# Substitutions in a nanobody against GTPase Era

The target was the Era-type G domain of GTPase Era from Corynebacterium glutamicum.

Target sequence: RSGFVSFVGRPNTGKSTLTNALVGEKIAITANQPETTRHPIRGLVHRDNAQIIVVDTPGLHRPRTLLGERLNEAVKDTYADVDLIGFTVPANEKIGPGDRWILEAVRKVSPKTPILGIITKADSVSRDLVAAQLMAVHELLGGNSEVVPVSSTSGENVETLIKVMTDLLPE

Starting nanobody, numbered sequentially along the chain: EVQLVESGGGLVQPGGSLRLSCAASGFTDSIYGMGWFRQAPGQEREFVALILLRDGSTDYSDSARGRFTISRDNAKNTVYLQMNSLKPEDTGVYFCAAYRVRWGDRVRVSRYWGQGTQVTVSS

In silico complex, binder last:
Amino acid sequence: RSGFVSFVGRPNTGKSTLTNALVGEKIAITANQPETTRHPIRGLVHRDNAQIIVVDTPGLHRPRTLLGERLNEAVKDTYADVDLIGFTVPANEKIGPGDRWILEAVRKVSPKTPILGIITKADSVSRDLVAAQLMAVHELLGGNSEVVPVSSTSGENVETLIKVMTDLLPE
Amino acid sequence: EVQLVESGGGLVQPGGSLRLSCAASGFTDSIYGMGWFRQAPGQEREFVALILLRDGSTDYSDSARGRFTISRDNAKNTVYLQMNSLKPEDTGVYFCAAYRVRWGDRVRVSRYWGQGTQVTVSS
């Protein structure tokens, strides 16, 4: 199984740290190449029966001006080209209006793309608080999405996340 | 499995109050949260309130905040929704929800529904 994955979420949810923990090697032909505007590739996760291409997309944010709204529309068009969206929420922060806005925006432009919940920074809180965030993210995503807690710094559950993403990618 | 039994619905005039209760039974040791949703005729089921059973933290929809209070009996797997200052737009079937989290190779979250209890607010 193989496909394109993009991570979304509020600023500072750990998307870049998660991407770095997943990607063992950058794809040399596209690293730092600005002409890769539609799918800027951050790297490849290679496994025996799977390839996961992590794309670097500009994050969604609440628009503050009409120009900001037009820039966010371009970002939303980028999300329509991926096979899986990883929706990131940190374990140590409550879900708020910003998370809901990003989810709504993503679903408007990519209504058929599956969304996986990812709880970042899972090592920063107790197991009971991770469980609380798991149920909150599960409900945010509509009650049918898998949610994976990870710690990008410790590596905890990173391999499990790769397996879950692989299962959700096309043949 | 988890079974949820709601009670306390009924007919009330605008400005009135009702208290709903929901009792959970079955595999309750792994329930981490319980809450309430409602569904008006012809509408989608919408979130009303949630309580985390470990620490008692609560969350509310915008329409419920300030008028409704979710609470828990610490000795039982029972939650309550105190609904004050009821309006006609609060009319609907109120469903209890429970969230079970099972730890393992993959973490699994399951949501269970009750059968619902009717709340009608009209003069």

All structures and binding outcomes here are computational predictions, and none was measured.

## Trial 1: L52M

L52M in CDR2 improved predicted binding. Methionine lay against target A132 and M135, as leucine had, so the contacts alone did not explain the gain, although a flexible, unbranched chain may have fitted more easily. This design became the running best.

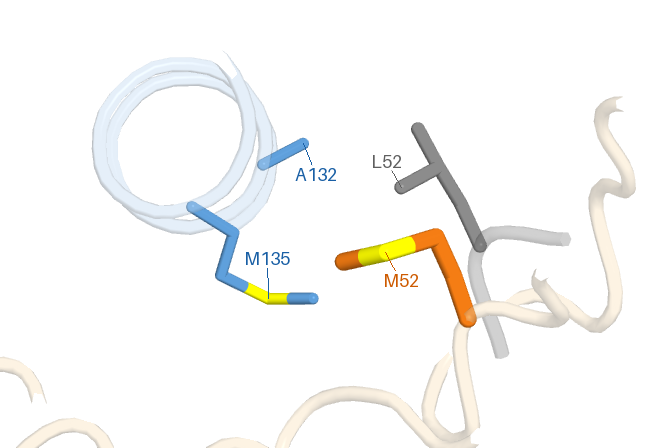
L52M beside target A132 and M135, with the old side chain gray, the new one orange and target residues blue. In every panel, a dashed line is a polar contact in that particular model; the text follows the consensus of the predictions, so the two can differ.

## Trial 2: Y99K

Predicted affinity decreased sharply with Y99K in CDR3. Tyrosine had rested against target M135 and E139 and hydrogen-bonded to E139. Lysine could in principle pair with that glutamate, yet the nanobody could no longer be placed reliably. Y99 was kept.

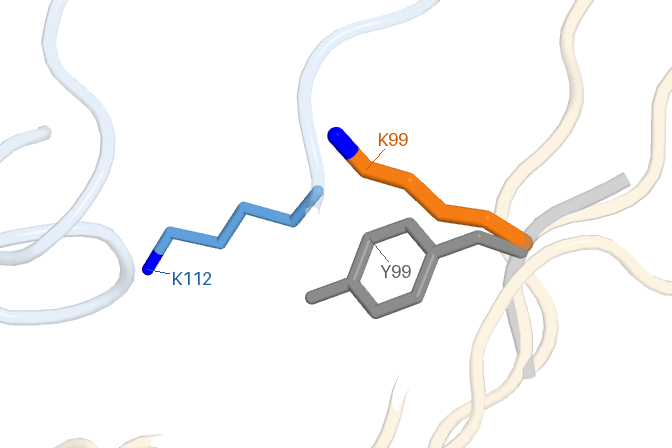
Y99K with target K112, the old binder overlaid on the new pose.

## Trial 3: V109S

V109S in CDR3 greatly reduced predicted binding and was dropped. Valine had sat against target L134 and H138, whereas serine gave no dependable binding geometry. A small polar side chain probably covered this patch too poorly.

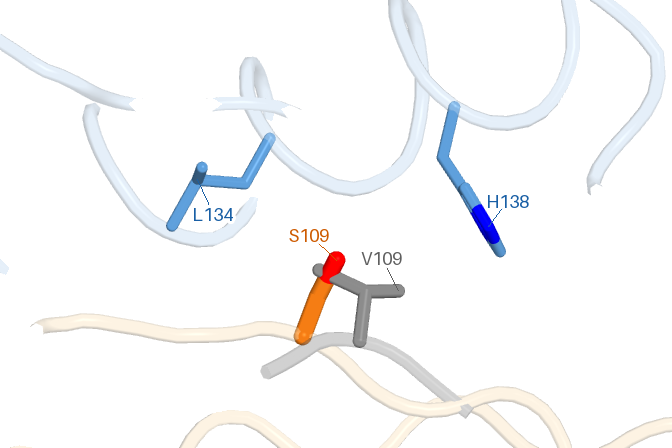
V109S with target L134 and H138.

## Trial 4: M52R

With M52R in CDR2, predicted affinity increased. Arginine only grazed target A132 and M135, which methionine had contacted more fully, and binder Y32 replaced binder L50 against M135. The positive charge may have suited a helix bearing the acidic D128 and E139, although no salt bridge from R52 appeared. R52 was carried forward.

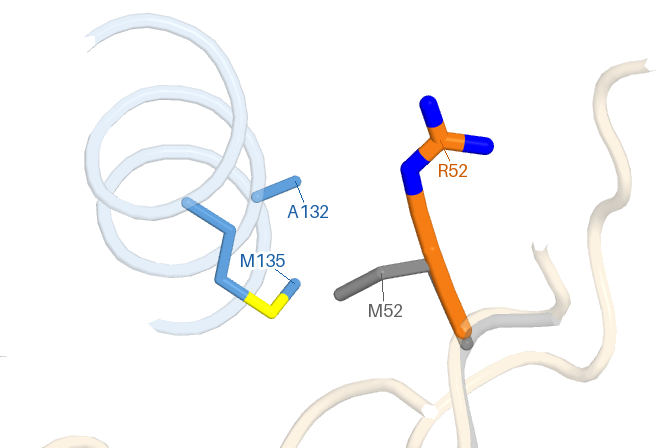
M52R with target A132 and M135.

## Trial 5: Y32H

Y32H in CDR1 caused a large decrease in predicted affinity. Histidine kept tyrosine's contacts with target A131 and M135, and binder V101 reached A131, but binder W103 and V107 both lost target L134. The smaller, more polar ring may have changed how the neighboring CDR3 sat on the hydrophobic surface. Y32 stayed.

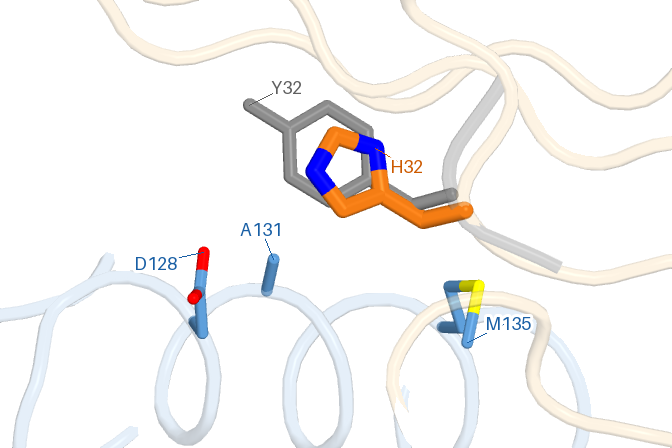
Y32H with target D128, A131 and M135.

## Trial 6: R52Y

Predicted binding was reduced by R52Y in CDR2. Tyrosine lay more firmly against target A132 and M135 than arginine had. Binder V101 gained contact with A131 and M135, while binder Y32 lost M135. Fuller contact evidently did not make up for losing arginine's flexibility or charge, and R52 remained.

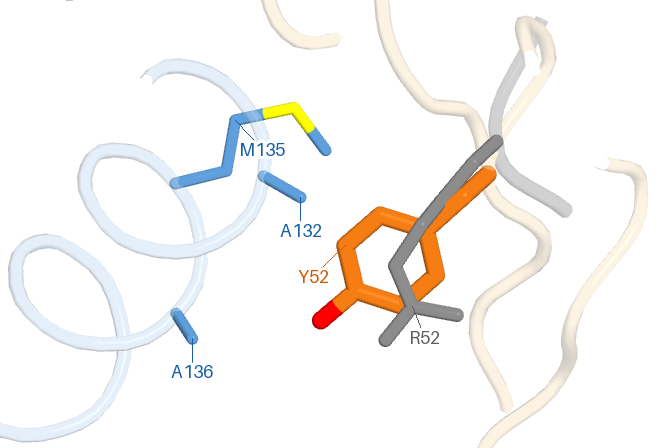
R52Y with target A132, M135 and A136.

## Trial 7: R106E

The CDR3 charge reversal R106E decreased predicted affinity. Arginine had formed salt bridges with target E146 and D167 and touched T160 and V164. Glutamate kept T160 and paired with target K163 instead. Binder Y32 gained contacts with target D128 and A132, including a hydrogen bond to the D128 backbone, but binder W103 and V107 left target L134. The acidic pair appeared to favor a positive partner, and R106 was retained.

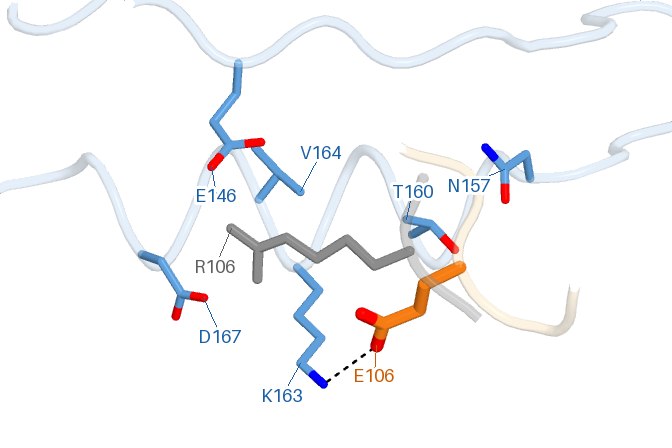
R106E among target E146, T160, K163, V164 and D167.

## Trial 8: Y99D

Y99D in CDR3 strongly reduced predicted binding and was discarded. Tyrosine's contact with target M135 and hydrogen bond to E139 gave way to an uncertain placement of the nanobody. Aspartate was probably too short to cover the methionine and may have repelled the glutamate.

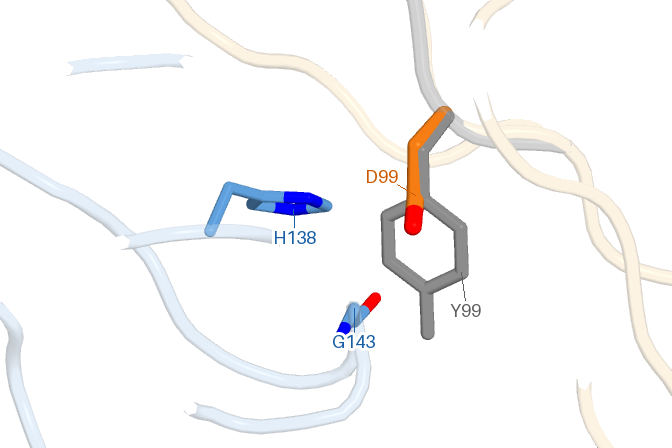
Y99D with target H138 and G143, the old binder overlaid on the new pose.

## Trial 9: D55V

D55V in CDR2 increased predicted affinity. Aspartate had made no lasting target contact, whereas valine settled against target D128. Elsewhere, binder R106 lost target T160. The substitution plausibly helped by removing a negative charge near D128 while adding contact surface. V55 joined R52 in the running best.

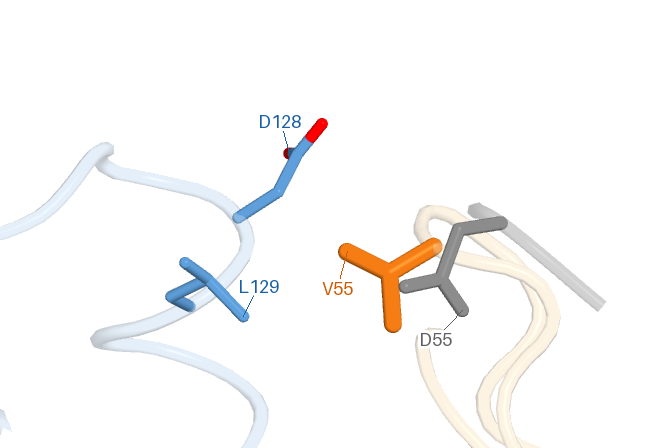
D55V with target D128 and L129.

## Trial 10: Y99I

Predicted affinity fell steeply with Y99I in CDR3, leaving the running best as it was. No credible complex emerged. Isoleucine was hydrophobic enough to suit target M135, but it lacked tyrosine's flat ring and the hydroxyl that had bonded to E139, suggesting that hydrophobicity alone was insufficient.

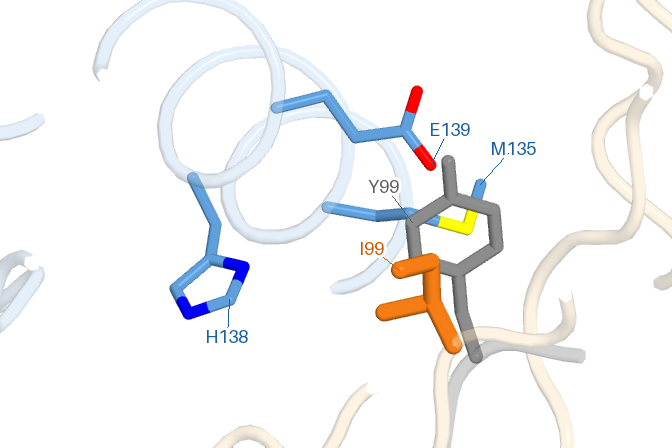
Y99I with target M135, H138 and E139.

## Trial 11: W103M

W103M in CDR3 reduced predicted binding by a wide margin. Tryptophan had spanned target R127, V130, A131 and L134, while methionine reached only A131. New contacts from binder Y32 to target D128, and from binder V101 to A131 and M135, did not compensate. The breadth of the indole ring seemed to matter, and W103 stayed.

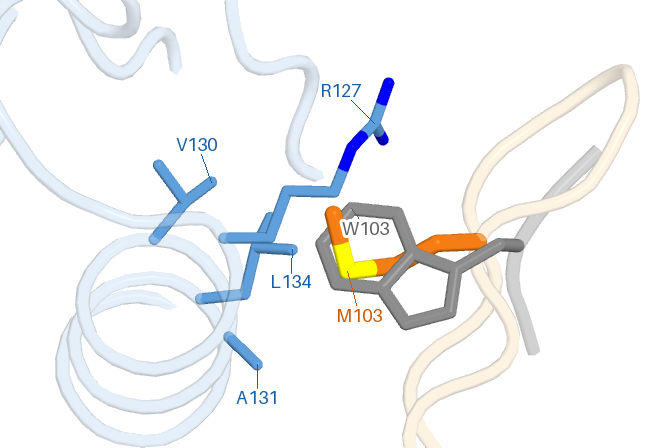
W103M with target R127, V130, A131 and L134.

## Trial 12: V109P

A large decrease in predicted affinity followed V109P in CDR3. Valine had touched target L134 and H138, with its backbone hydrogen-bonded to H138. The proline variant had no trustworthy pose, perhaps because proline lacks an amide hydrogen and restricts the backbone. It was not kept.

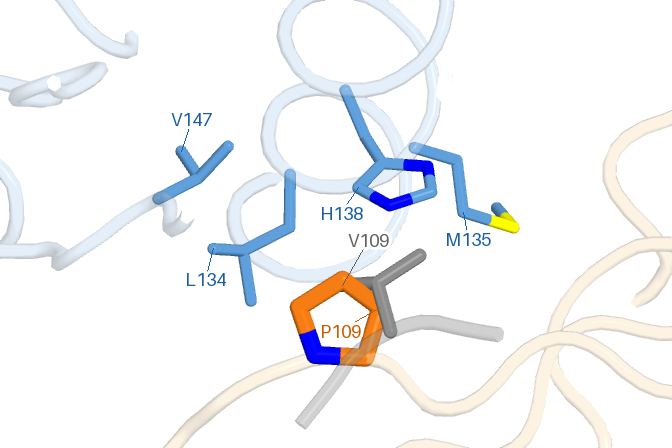
V109P with target L134, M135, H138 and V147.

## Trial 13: D59E

D59E in CDR2 left predicted binding essentially unchanged. Aspartate had only brushed target K94, and the longer glutamate found no stable partner, consistent with a peripheral position. The running best kept D59.

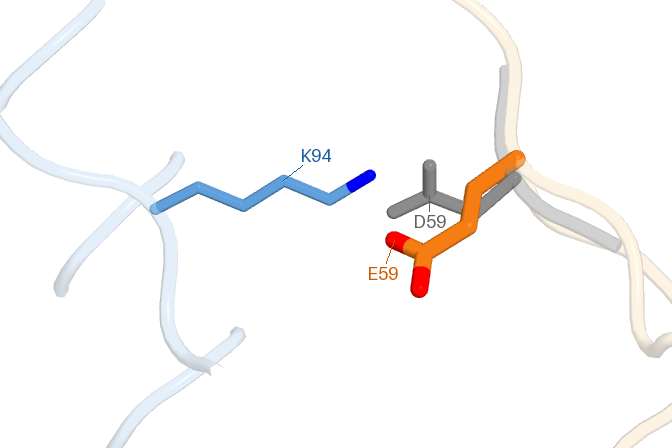
D59E with target K94.

## Trial 14: D105T

Predicted affinity stayed about level with D105T in CDR3. Both side chains made only glancing contact with target T160, so the charge here seemed to matter little. The substitution was not carried forward.

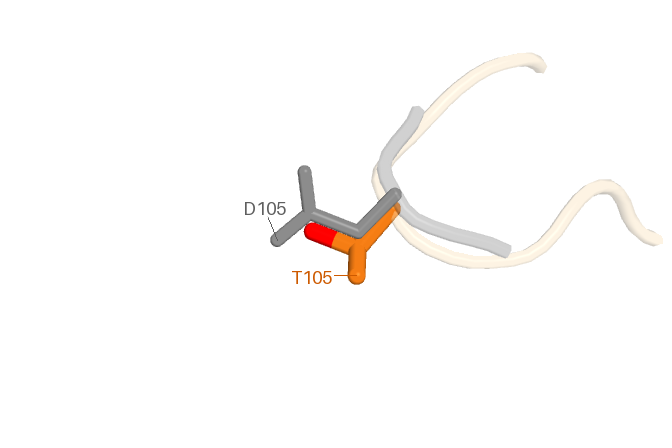
D105T, with no target residue near enough to be drawn.

## Trial 15: Y32L

Y32L in CDR1 sharply decreased predicted affinity and was set aside. Leucine held target M135 but lost A131. Binder V55 also lost target D128 and binder W103 lost target V130, although binder R111 gained a hydrogen bond to the backbone of target G142. Together with Y32H, this suggested that tyrosine's size and shape helped seat the surrounding loops.

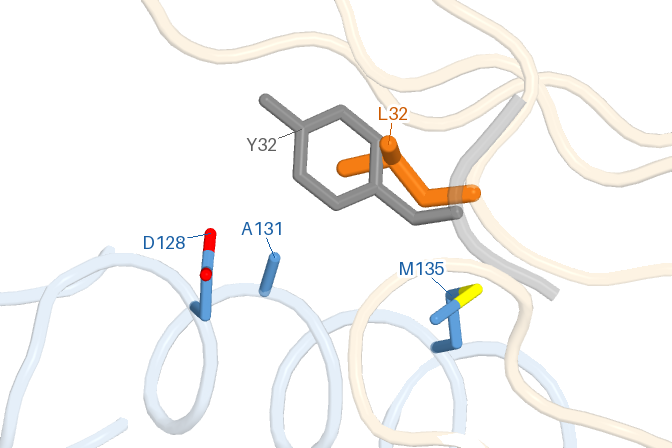
Y32L with target D128, A131 and M135.

## Trial 16: V109I

With V109I in CDR3, predicted binding was about the same. Isoleucine preserved contact with target L134 and H138 and added M135, but the backbone hydrogen bond to H138 was absent. Binder R106 regained target T160. A similar branched hydrophobic residue seemed tolerated without clear benefit, so V109 remained.

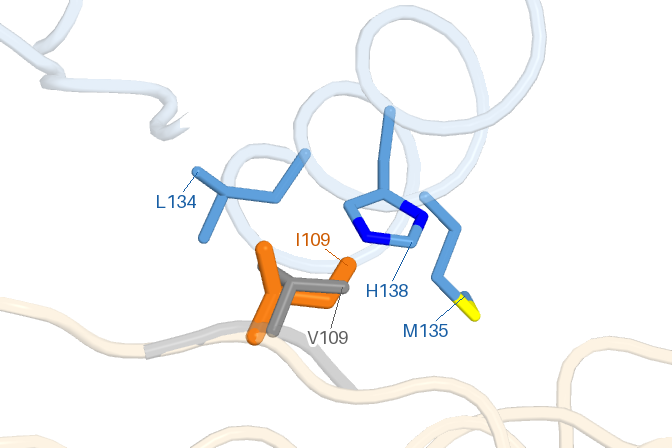
V109I with target L134, M135 and H138.

## Trial 17: V101M

Predicted binding was greatly reduced by V101M in CDR3. Methionine pressed against target A131, L134 and M135, which valine had only skimmed. Binder R106 gained target T160 and binder R111 bonded to the target G142 backbone, but binder R54 lost D128 and binder W103 lost V130. Extra bulk at the center may have displaced these neighbors. V101 was kept.

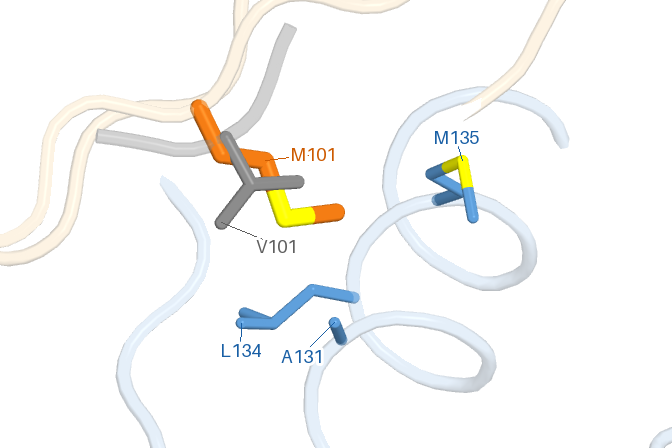
V101M with target A131, L134 and M135.

## Trial 18: V109H

V109H in CDR3 decreased predicted affinity and was not adopted. Histidine still touched target H138, but it exchanged L134 and the H138 hydrogen bond for contact with V147 and a bond to its backbone. Binder R52 gained target M135, and binder V101 gained A131 and L134. However, binder W103 lost L134, and binder R106 lost V164 and the D167 salt bridge. The larger polar ring probably shifted the loop.

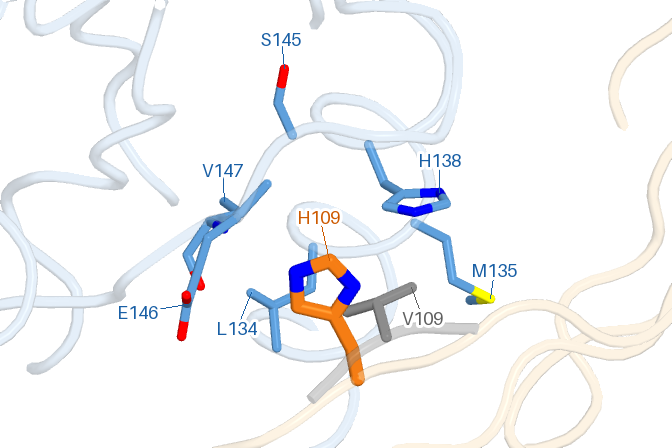
V109H with target L134, H138, E146 and V147.

## Trial 19: W103E

Predicted affinity dropped heavily with W103E in CDR3. Tryptophan had covered target R127, V130, A131 and L134, and with glutamate the model found no convincing arrangement. Any attraction to R127 apparently could not replace that broad nonpolar contact. W103 was retained.

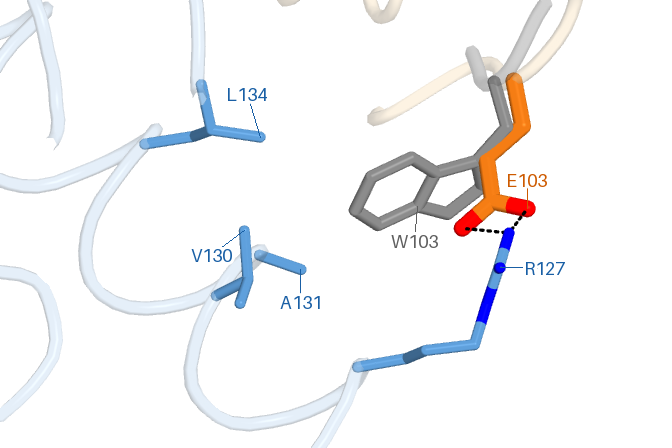
W103E with target R127, V130, A131 and L134.

## Final design: L52R and D55V

The overall best was the design from trial 9, carrying L52R (reached through methionine) and D55V. Its predicted binding was greatly improved over the start, and its interface was modelled with confidence.

Final sequence: EVQLVESGGGLVQPGGSLRLSCAASGFTDSIYGMGWFRQAPGQEREFVALIRLRVGSTDYSDSARGRFTISRDNAKNTVYLQMNSLKPEDTGVYFCAAYRVRWGDRVRVSRYWGQGTQVTVSS

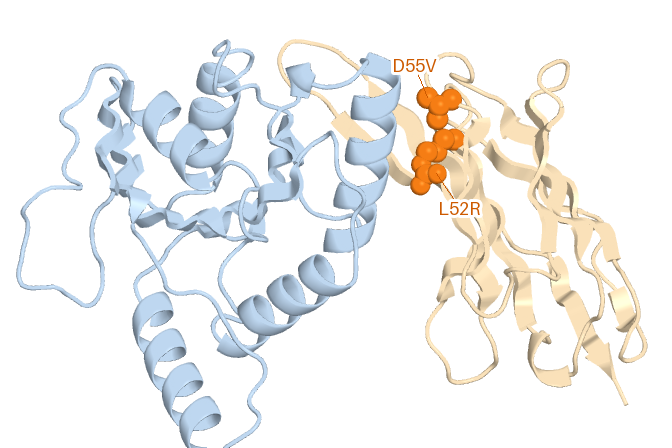
The final complex, with the target pale blue, the binder pale orange and side chains that differ from the start as orange spheres.

## What the predictions favored

The predictions favored aromatic side chains along the target helix from R127 to E139. Binder Y32 covered A131 and M135, W103 spanned R127, V130, A131 and L134, and Y99 combined contact with M135 and a hydrogen bond to E139. Every replacement tried at these positions greatly reduced predicted binding. Binder position 109 favored valine or isoleucine against L134 and H138.

Around this core, the favored residues complemented the target's acidic groups. Binder R106 paired with E146 and D167, valine was preferred to aspartate at 55 beside D128, and arginine was the best residue tried at 52. Binder F37 and R111 met E139, and V107 met L134 and P149, but their importance was not tested. Binder positions 59 and 105 were indifferent to the substitutions tried.

The predictions argued against replacing the core aromatics, putting polar residues or proline at 109, reversing the charge at 106, or adding bulk at 101. A fuller local contact did not raise predicted affinity when it came at the expense of neighboring residues' contacts.